Researcher: An arginine projects from a helix of our target, a UBX domain-containing protein from Methanomicrobia, into the face of a nanobody binder.

The target sequence is: MGLSDQNLKESKNYRIMIDSEGIGHIRILRRINLRTLMEIFKDLYMELKKNPEKSPHMRIYVSPSIYEEMSDNMKYFHEFAVSCMDGTFELIIIS

The starting nanobody is: QVQLQESGGGLVQPGGSLRLSCAASGSISSLVYIGWYRQAPGKQREQVATIFSGGKIEYADSVKGRFTISRDNAKNTVYLQMNSLKPEDTAVYYCNAFRKLGRRDIEESWGQGTQVTVSS

Predicted complex (target, then binder):
Amino acid sequence: MGLSDQNLKESKNYRIMIDSEGIGHIRILRRINLRTLMEIFKDLYMELKKNPEKSPHMRIYVSPSIYEEMSDNMKYFHEFAVSCMDGTFELIIIS
Amino acid sequence: QVQLQESGGGLVQPGGSLRLSCAASGSISSLVYIGWYRQAPGKQREQVATIFSGGKIEYADSVKGRFTISRDNAKNTVYLQMNSLKPEDTAVYYCNAFRKLGRRDIEESWGQGTQVTVSS
């Protein structure tokens, strides 16, 4: 909780960080294409795998309006990410 | 274990065309996407065109209508047809593939790059 967090990457469209518990967080701030979404996942997944004692664990946060704009791409991405993460991937829709 | 080899780069005048090829060797049965990035001197590498498994294609806005990505499964090769070339298309073009090898096992592969120079 009140933990020391590190932002891995920040842009106007998204933010990526790993918290002190080793959980990856992806905040989608504006619409992005599928390739970018897949790149974000890949980069974070590879960073999380550097800790051999923990399985990768990620959460992605997106507003309802951005989710709707990305709907088919988000569905494709979600199915792929779940297939990689063995139940430790969460899509969170926030207002 | 996928090896990617680009070819087809070169020097071309503005308005000209080139066709890049990316020959893949090794197993590609688990491909998630394959496509092209480019990097100009002093700039960040950027997406150009991507084919996803299932056939979806994405292009960067800067190349839409001018570039066409395609795949020949029999030859295990991906092509980038580049028309109406501009000086700002000058870059090293890299082929890139992303595979899911199994549960929790993903692999990214890059080619060595091929130089495209658009100059009068």
């Amino acid at each position: 909780m009140g933990l020391s967090d590190q932002n891995l990457k920040e842009s106007k469209n998204y933010r990526i960080m790993i918290d002190s518990e080793g959980i990856g967080h992806i905040r989608i701030l504006r619409r992005i294409n599928l390739r970018t979404l897949m790149e974000i996942f890949k980069d974070l997944y590879m960073e999380l795998k550097k800790n051999p004692e923990k399985s990768p664990h990620m959460r992605i946060y997106v507003s309802p309006s951005i989710y709707e704009e990305m709907s088919d791409n988000m569905k494709y991405f979600h199915e792929f990410a779940v297939s990689c993460m063995d139940g430790t991937f969460e899509l969170i829709i926030i207002s | 274990q996928v090896q990617l080899q680009e070819s087809g780069g070169g020097l071309v005048q503005p308005g000209g065309s080139l066709r890049l090829s990316c020959a893949a060797s090794g197993s590609i049965s688990s491909l998630v996407y394959i496509g092209w990035y480019r990097q100009a001197p002093g700039k960040q590498r950027e997406q150009v065109a991507t084919i996803f498994s299932g056939g979806k294609i994405e292009y960067a806005d800067s190349v839409k209508g001018r570039f066409t990505i395609s795949r020949d499964n029999a030859k295990n090769t991906v092509y980038l047809q580049m028309n109406s070339l501009k000086p700002e298309d000058t870059a090293v073009y890299y082929c890139n593939a992303f595979r899911k090898l199994g549960r929790r096992d993903i692999e990214e592969s890059w080619g060595q790059g091929t130089q495209v120079t658009v100059s009068s």

Modeller: Every structure and binding effect here is a model prediction, not an experimental finding. Numbering runs sequentially along each chain, not by an antibody scheme. That arginine is target R35, on a mostly helical surface. Each trial is compared with the incumbent, the best design so far.

Researcher: What does T50->S do in the binder's CDR2?

Modeller: It is computed to be unfavorable, so the starting design stays. Threonine rests against target R35 and hydrogen-bonds to it. Serine keeps the hydroxyl but makes no steady contact. Other contacts shift too, leaving the cause uncertain.

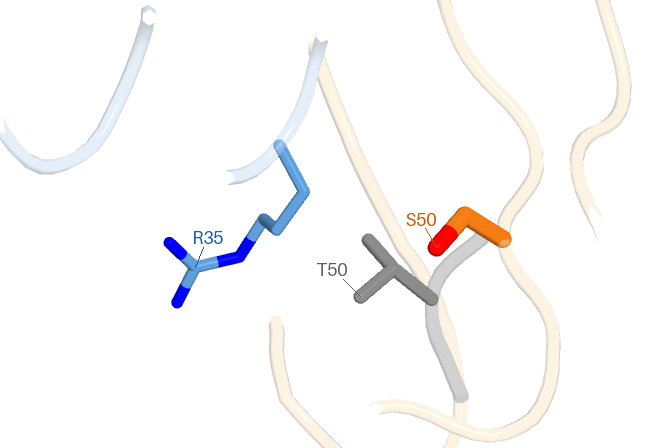
T50->S beside target R35, with the old side chain gray, the new one orange and target residues blue, as in all close-ups. Throughout, dashed lines are the polar contacts of just the one model drawn; the discussion ignores those that don't recur across predictions.

Researcher: What about S53->M and E58->Q in CDR2, with K100->S in CDR3?

Modeller: Together they are computed to be strongly unfavorable. In the incumbent, binder S53 hydrogen-bonds to target Y76, binder E58 to the backbone of target L34 and R35, and binder K100 lies along target F80, S83 and C84. The variant cannot be placed reliably, and no single edit can be blamed.

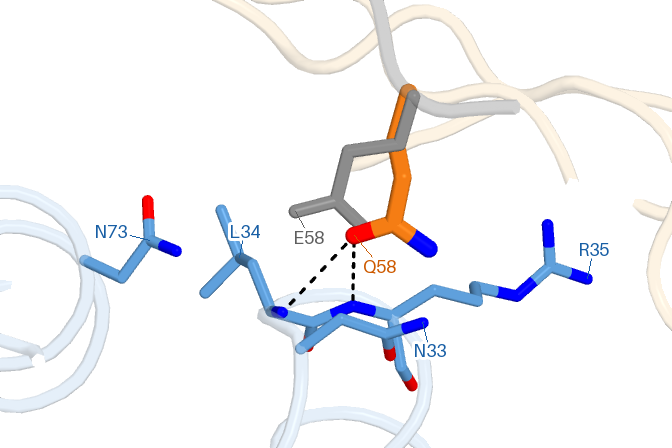
E58->Q with target N33, L34, R35 and N73.

Researcher: And I106->L, in CDR3?

Modeller: That is computed to be favorable and becomes the incumbent. Isoleucine touches target Y45 and M46, whereas leucine touches Y45 and C84. Moving the branch farther from the backbone may suit this hydrophobic patch.

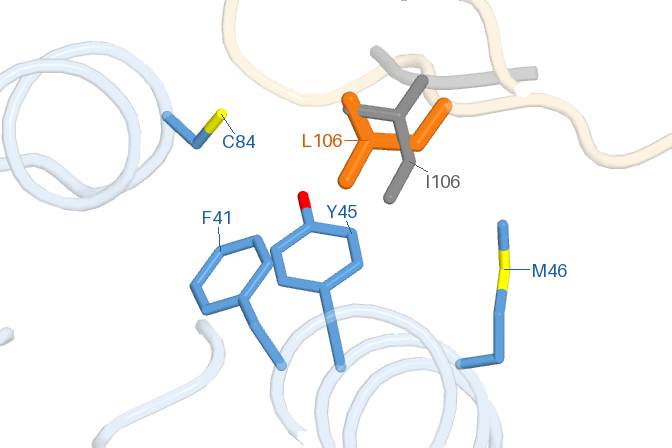
I106->L with target F41, Y45, M46 and C84.

Researcher: How does F98->L fare in the same loop?

Modeller: It is computed to be favorable and is carried forward. Phenylalanine meets target K42 and F80; leucine keeps only K42, while binder D105 gains a salt bridge to target K49. A smaller hydrophobic side chain may let the loop settle better.

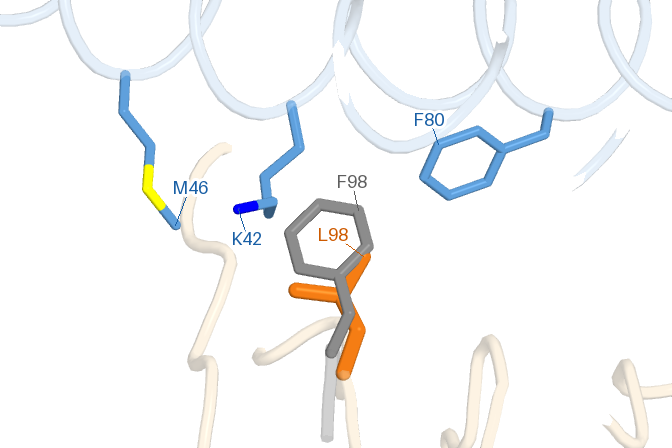
F98->L with target K42, M46 and F80.

Researcher: Suppose we combine T50->V and F52->Q in CDR2 with E108->G in CDR3.

Modeller: The combination is computed to be highly unfavorable. It removes the hydroxyl that bonds to target R35, the ring against target L34, R35 and Y76, and the charge paired with target K42. No dependable binding arrangement emerges, and the effects cannot be separated.

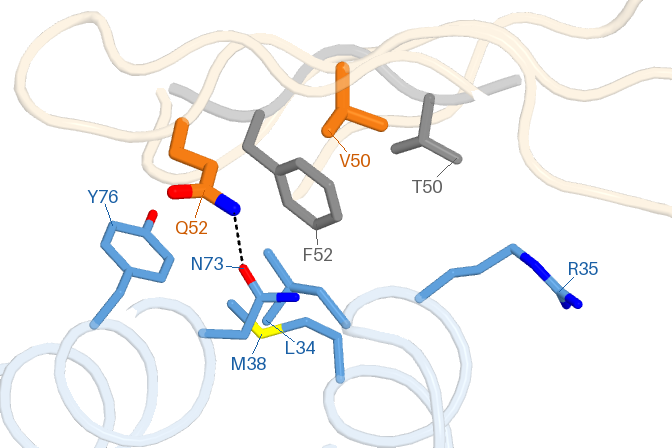
F52->Q and T50->V with target L34, R35, M38, N73 and Y76.

Researcher: What if T50->V comes with E58->D and, in CDR3, R103->K?

Modeller: This set is computed to be unfavorable. Valine touches target R35 but cannot hydrogen-bond through its side chain. The shorter aspartate reaches the backbone of target R35 but no longer L34, while lysine keeps the salt bridge to target D86. Binder F52 and S53 both lose target Y76, so a shifted CDR2 may be the problem.

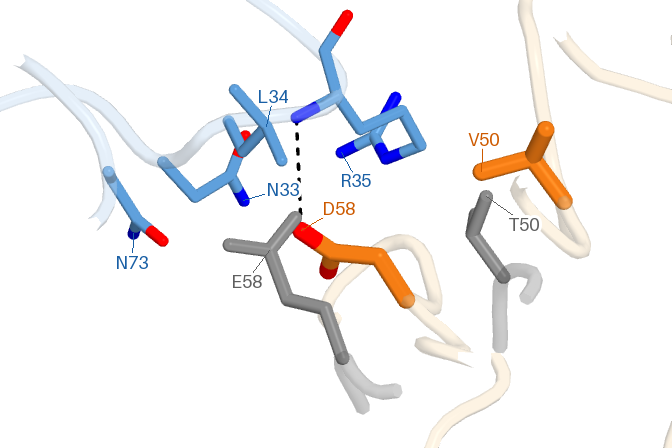
E58->D and T50->V with target N33, L34, R35 and N73.

Researcher: And removing the side chain with T50->G?

Modeller: The edit is computed to be about neutral, and the incumbent stays. The hydrogen bond to target R35 goes, while binder L98 picks up contact with that arginine. The bond therefore looks dispensable here, and its loss alone does not explain the serine result.

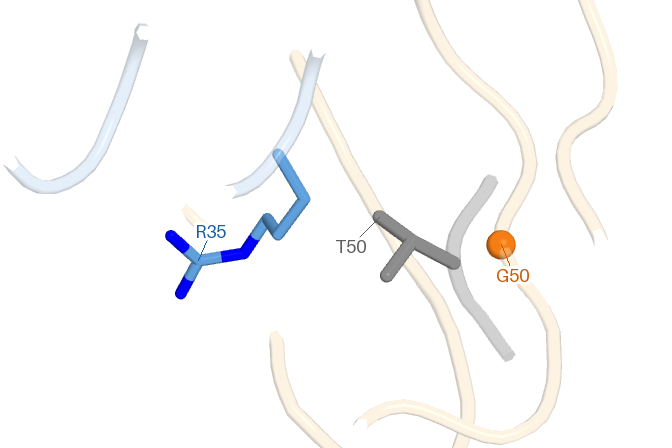
T50->G beside target R35.

Researcher: What happens with F52->L alone?

Modeller: It is computed to be very unfavorable. The ring lies among target L34, R35 and Y76, but leucine touches target M38 instead, and neighboring CDR2 contacts with target N33 and N73 disappear. A broad, flat side chain seems necessary to seat this loop.

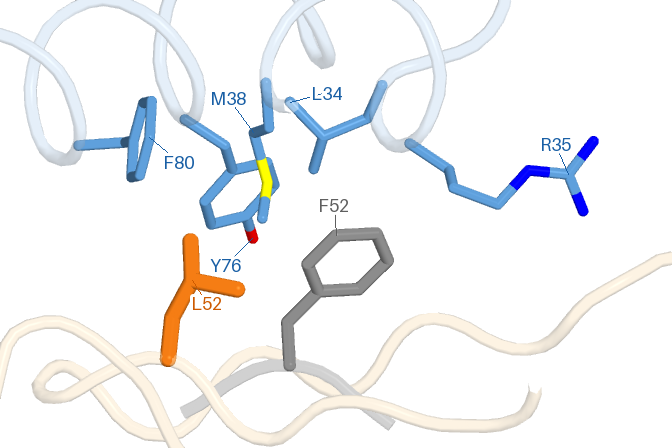
F52->L with target L34, R35, M38, Y76 and F80.

Researcher: In CDR1, how about Y33->T?

Modeller: That one is computed to be unfavorable. Threonine touches target R35 and M38, just as tyrosine does. It may cover them less fully, though the contacts give no clear explanation.

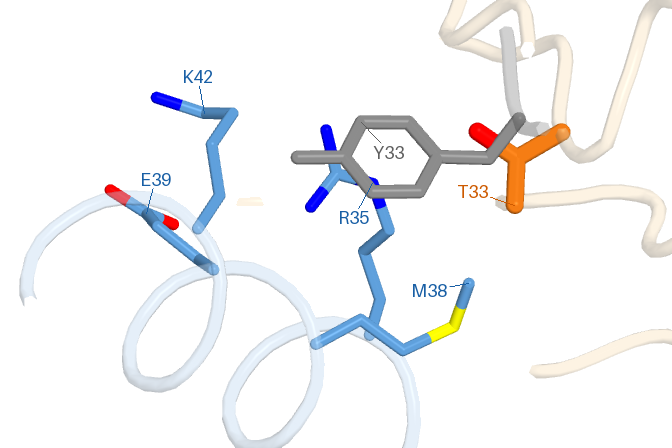
Y33->T with target R35, M38, E39 and K42.

Researcher: And Y33->F?

Modeller: It too is computed to be unfavorable. The ring still meets target R35 and M38, and only the hydroxyl is removed. A polar group may suit these charged surroundings, although tyrosine shows no steady hydrogen bond to the target.

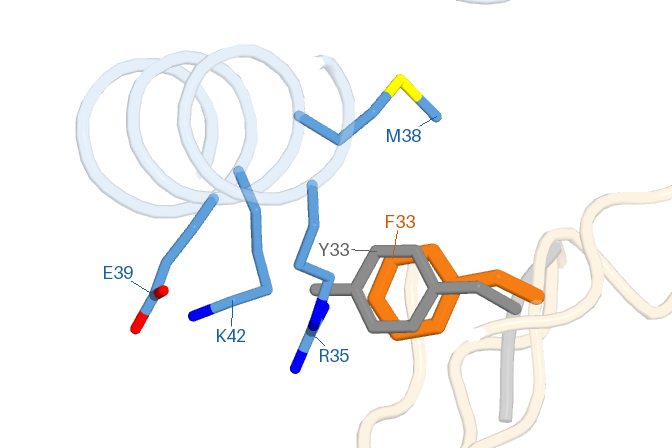
Y33->F with target R35, M38, E39 and K42.

Researcher: What of Y33->I, S53->D and R104->N, one in each CDR?

Modeller: Jointly they are computed to be strongly unfavorable. Isoleucine leaves target R35 and M38 for F80. Aspartate keeps the backbone hydrogen bond to target Y76 but loses serine's side-chain bond. Asparagine retains a backbone bond to target Y45, loses K49, and reaches C84, M85 and T88. The new contacts apparently do not make up for the losses, but no edit is isolated.

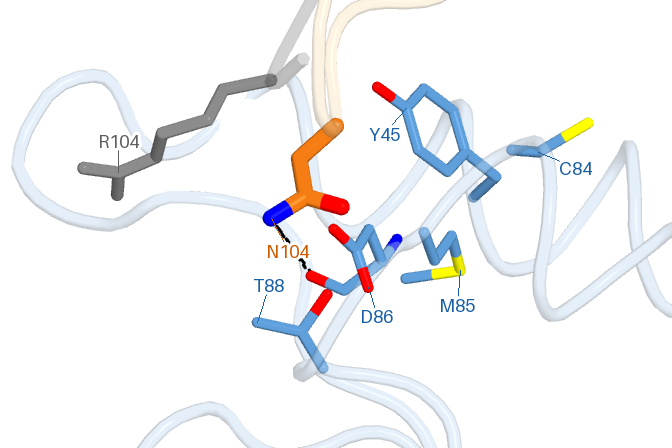
R104->N with target Y45, C84, M85, D86 and T88, the old binder laid onto the new pose.

Researcher: What does R103->K do by itself?

Modeller: It is computed to be roughly neutral and is not kept. Lysine still touches target D86 but loses the salt bridge, which binder R104 now makes. The neighboring positive charges may be able to cover for each other.

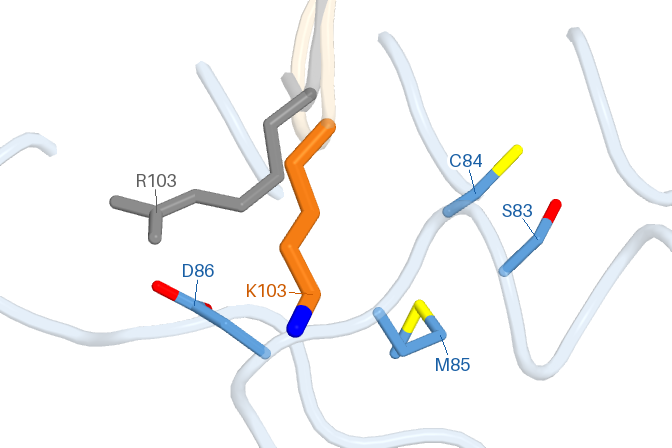
R103->K with target S83, C84, M85 and D86.

Researcher: Back in CDR3, what about L98->T?

Modeller: The change is computed to be unfavorable. Leucine lies against target K42, which threonine only grazes. The shorter, more polar side chain probably covers lysine's hydrocarbon stem poorly.

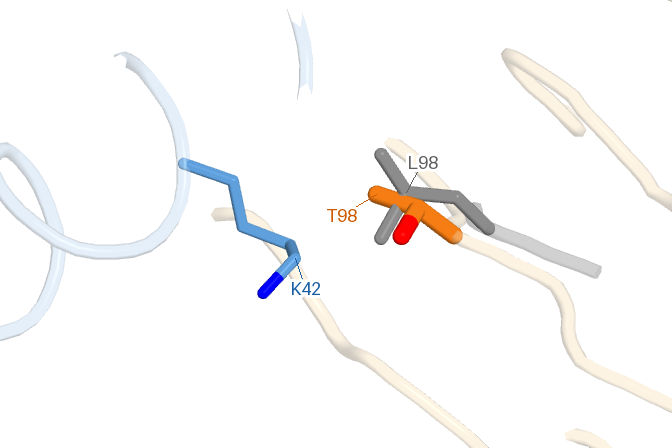
L98->T beside target K42.

Researcher: And L98->R?

Modeller: Arginine is computed to be highly unfavorable. No trustworthy pose results, so its contacts are unknown. A long, positive side chain beside target K42 could bring both crowding and repulsion.

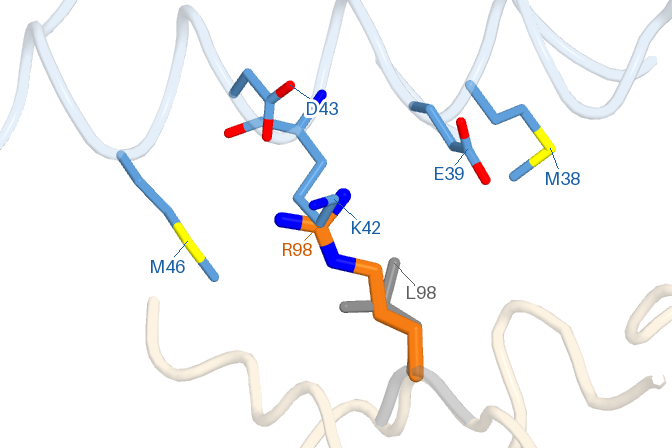
L98->R with target M38, E39, K42, D43 and M46, the variant laid onto the earlier design's pose.

Researcher: How about L98->W?

Modeller: Tryptophan is computed to be very unfavorable, even though it adds target M38 and F80 to leucine's contact with K42. The contacts do not explain that. Taken with the phenylalanine and threonine results, it suggests a space suited to a medium-sized aliphatic side chain.

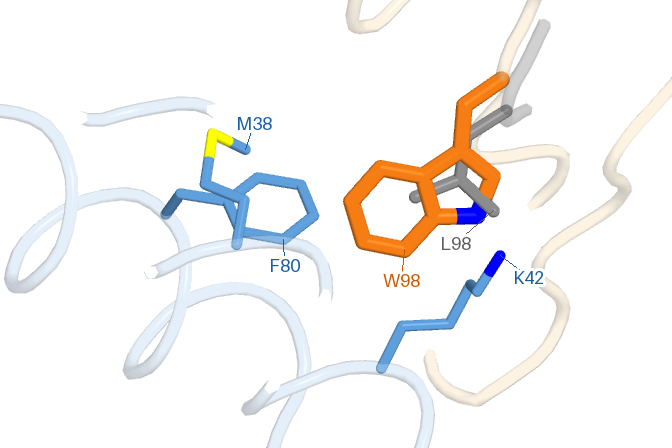
L98->W with target M38, K42 and F80.

Researcher: What about N96->W, at the base of CDR3?

Modeller: This is computed to be unfavorable. Asparagine hydrogen-bonds to target R35, whereas tryptophan hardly reaches it. A compact hydrogen-bond acceptor seems a better partner for the arginine here than a bulky ring.

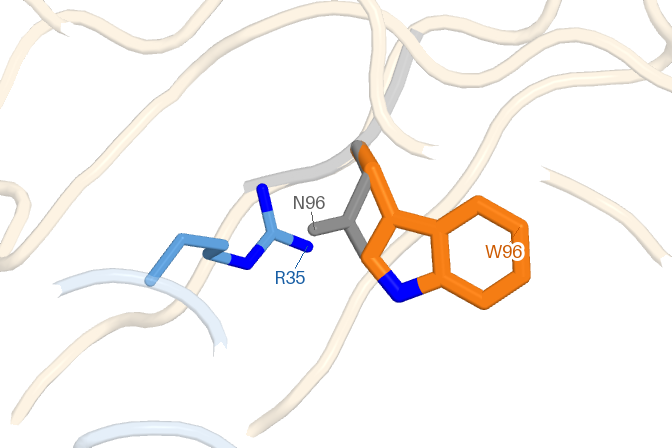
N96->W beside target R35.

Researcher: And Y33->W in CDR1?

Modeller: It is computed to be about neutral, so tyrosine stays. Tryptophan keeps target R35 and M38 and extends to E39 and K42, with no clear benefit. Both side chains combine a ring with a polar group, which may be what threonine and phenylalanine each lack.

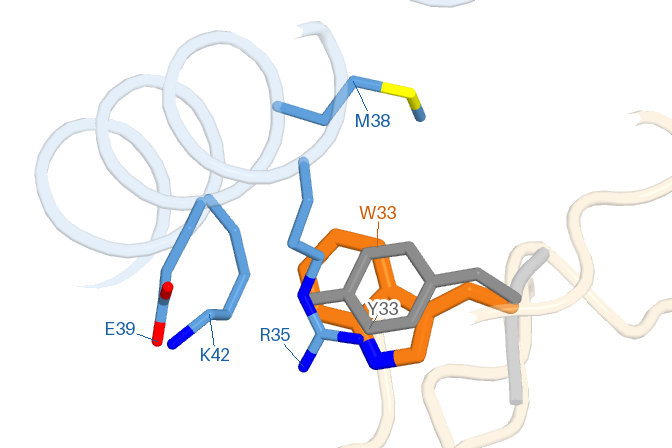
Y33->W with target R35, M38, E39 and K42.

Researcher: What about K56->I in CDR2, with L101->T and E108->T in CDR3?

Modeller: The trio is computed to be favorable and becomes the incumbent. Isoleucine keeps lysine's contact with target L34 and trades a hydrogen bond to target N73 for nonpolar contact with Y76. Binder position 101 has no lasting target contact before or after. Binder T108 only brushes target K42, giving up the salt bridge, while binder R104 gains one with target D86. Better hydrophobic coverage by isoleucine is plausible, but the credit belongs to the group.

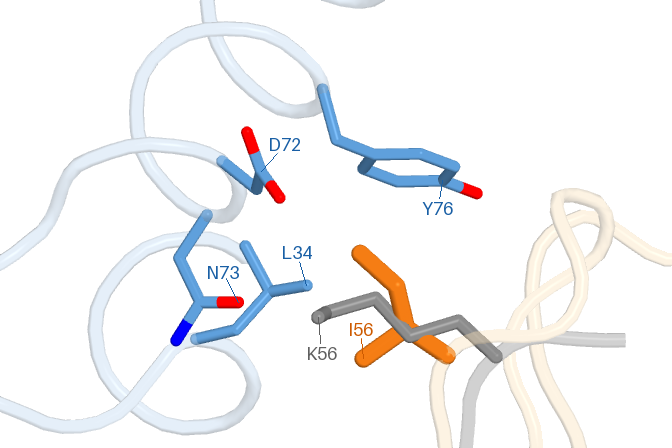
K56->I with target L34, D72, N73 and Y76.

Researcher: Which design comes out best overall?

Modeller: The one carrying K56->I, F98->L, L101->T, I106->L and E108->T. It is computed to be far more favorable than the start, with a confidently predicted interface.

Its sequence is: QVQLQESGGGLVQPGGSLRLSCAASGSISSLVYIGWYRQAPGKQREQVATIFSGGIIEYADSVKGRFTISRDNAKNTVYLQMNSLKPEDTAVYYCNALRKTGRRDLETSWGQGTQVTVSS

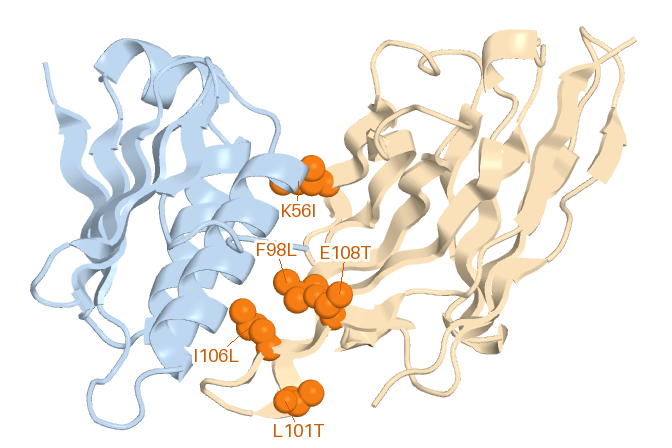
The final complex, with the target pale blue, the binder pale orange and side chains that differ from the start as orange spheres.

Researcher: So what does this target want from a binder?

Modeller: Around target L34, R35 and Y76, the predictions favor an aromatic ring at binder position 52, with I56 alongside as part of a favorable group. Target R35 also takes a hydrogen bond from binder N96, where a compact polar side chain is preferred. Binder S53 bonds to target Y76 and binder E58 to the target backbone, though neither is changed alone. Framework Y37 and Q47, never varied, add polar contacts on the helix bearing the arginine.

Against target R35 and M38, binder position 33 does best with tyrosine or tryptophan. In CDR3, the predictions favor leucine at 98 against target K42 and at 106 against target Y45 and F80. That loop also pairs binder R103 and R104 with target D86, and binder D105 with target K49.

They disfavor leucine at binder position 52, serine at 50, threonine or phenylalanine at 33, tryptophan at 96, and the bulky, charged or short polar side chains tried at 98. Side chains that fit the available space fare better in these predictions than ones that simply touch more of the target.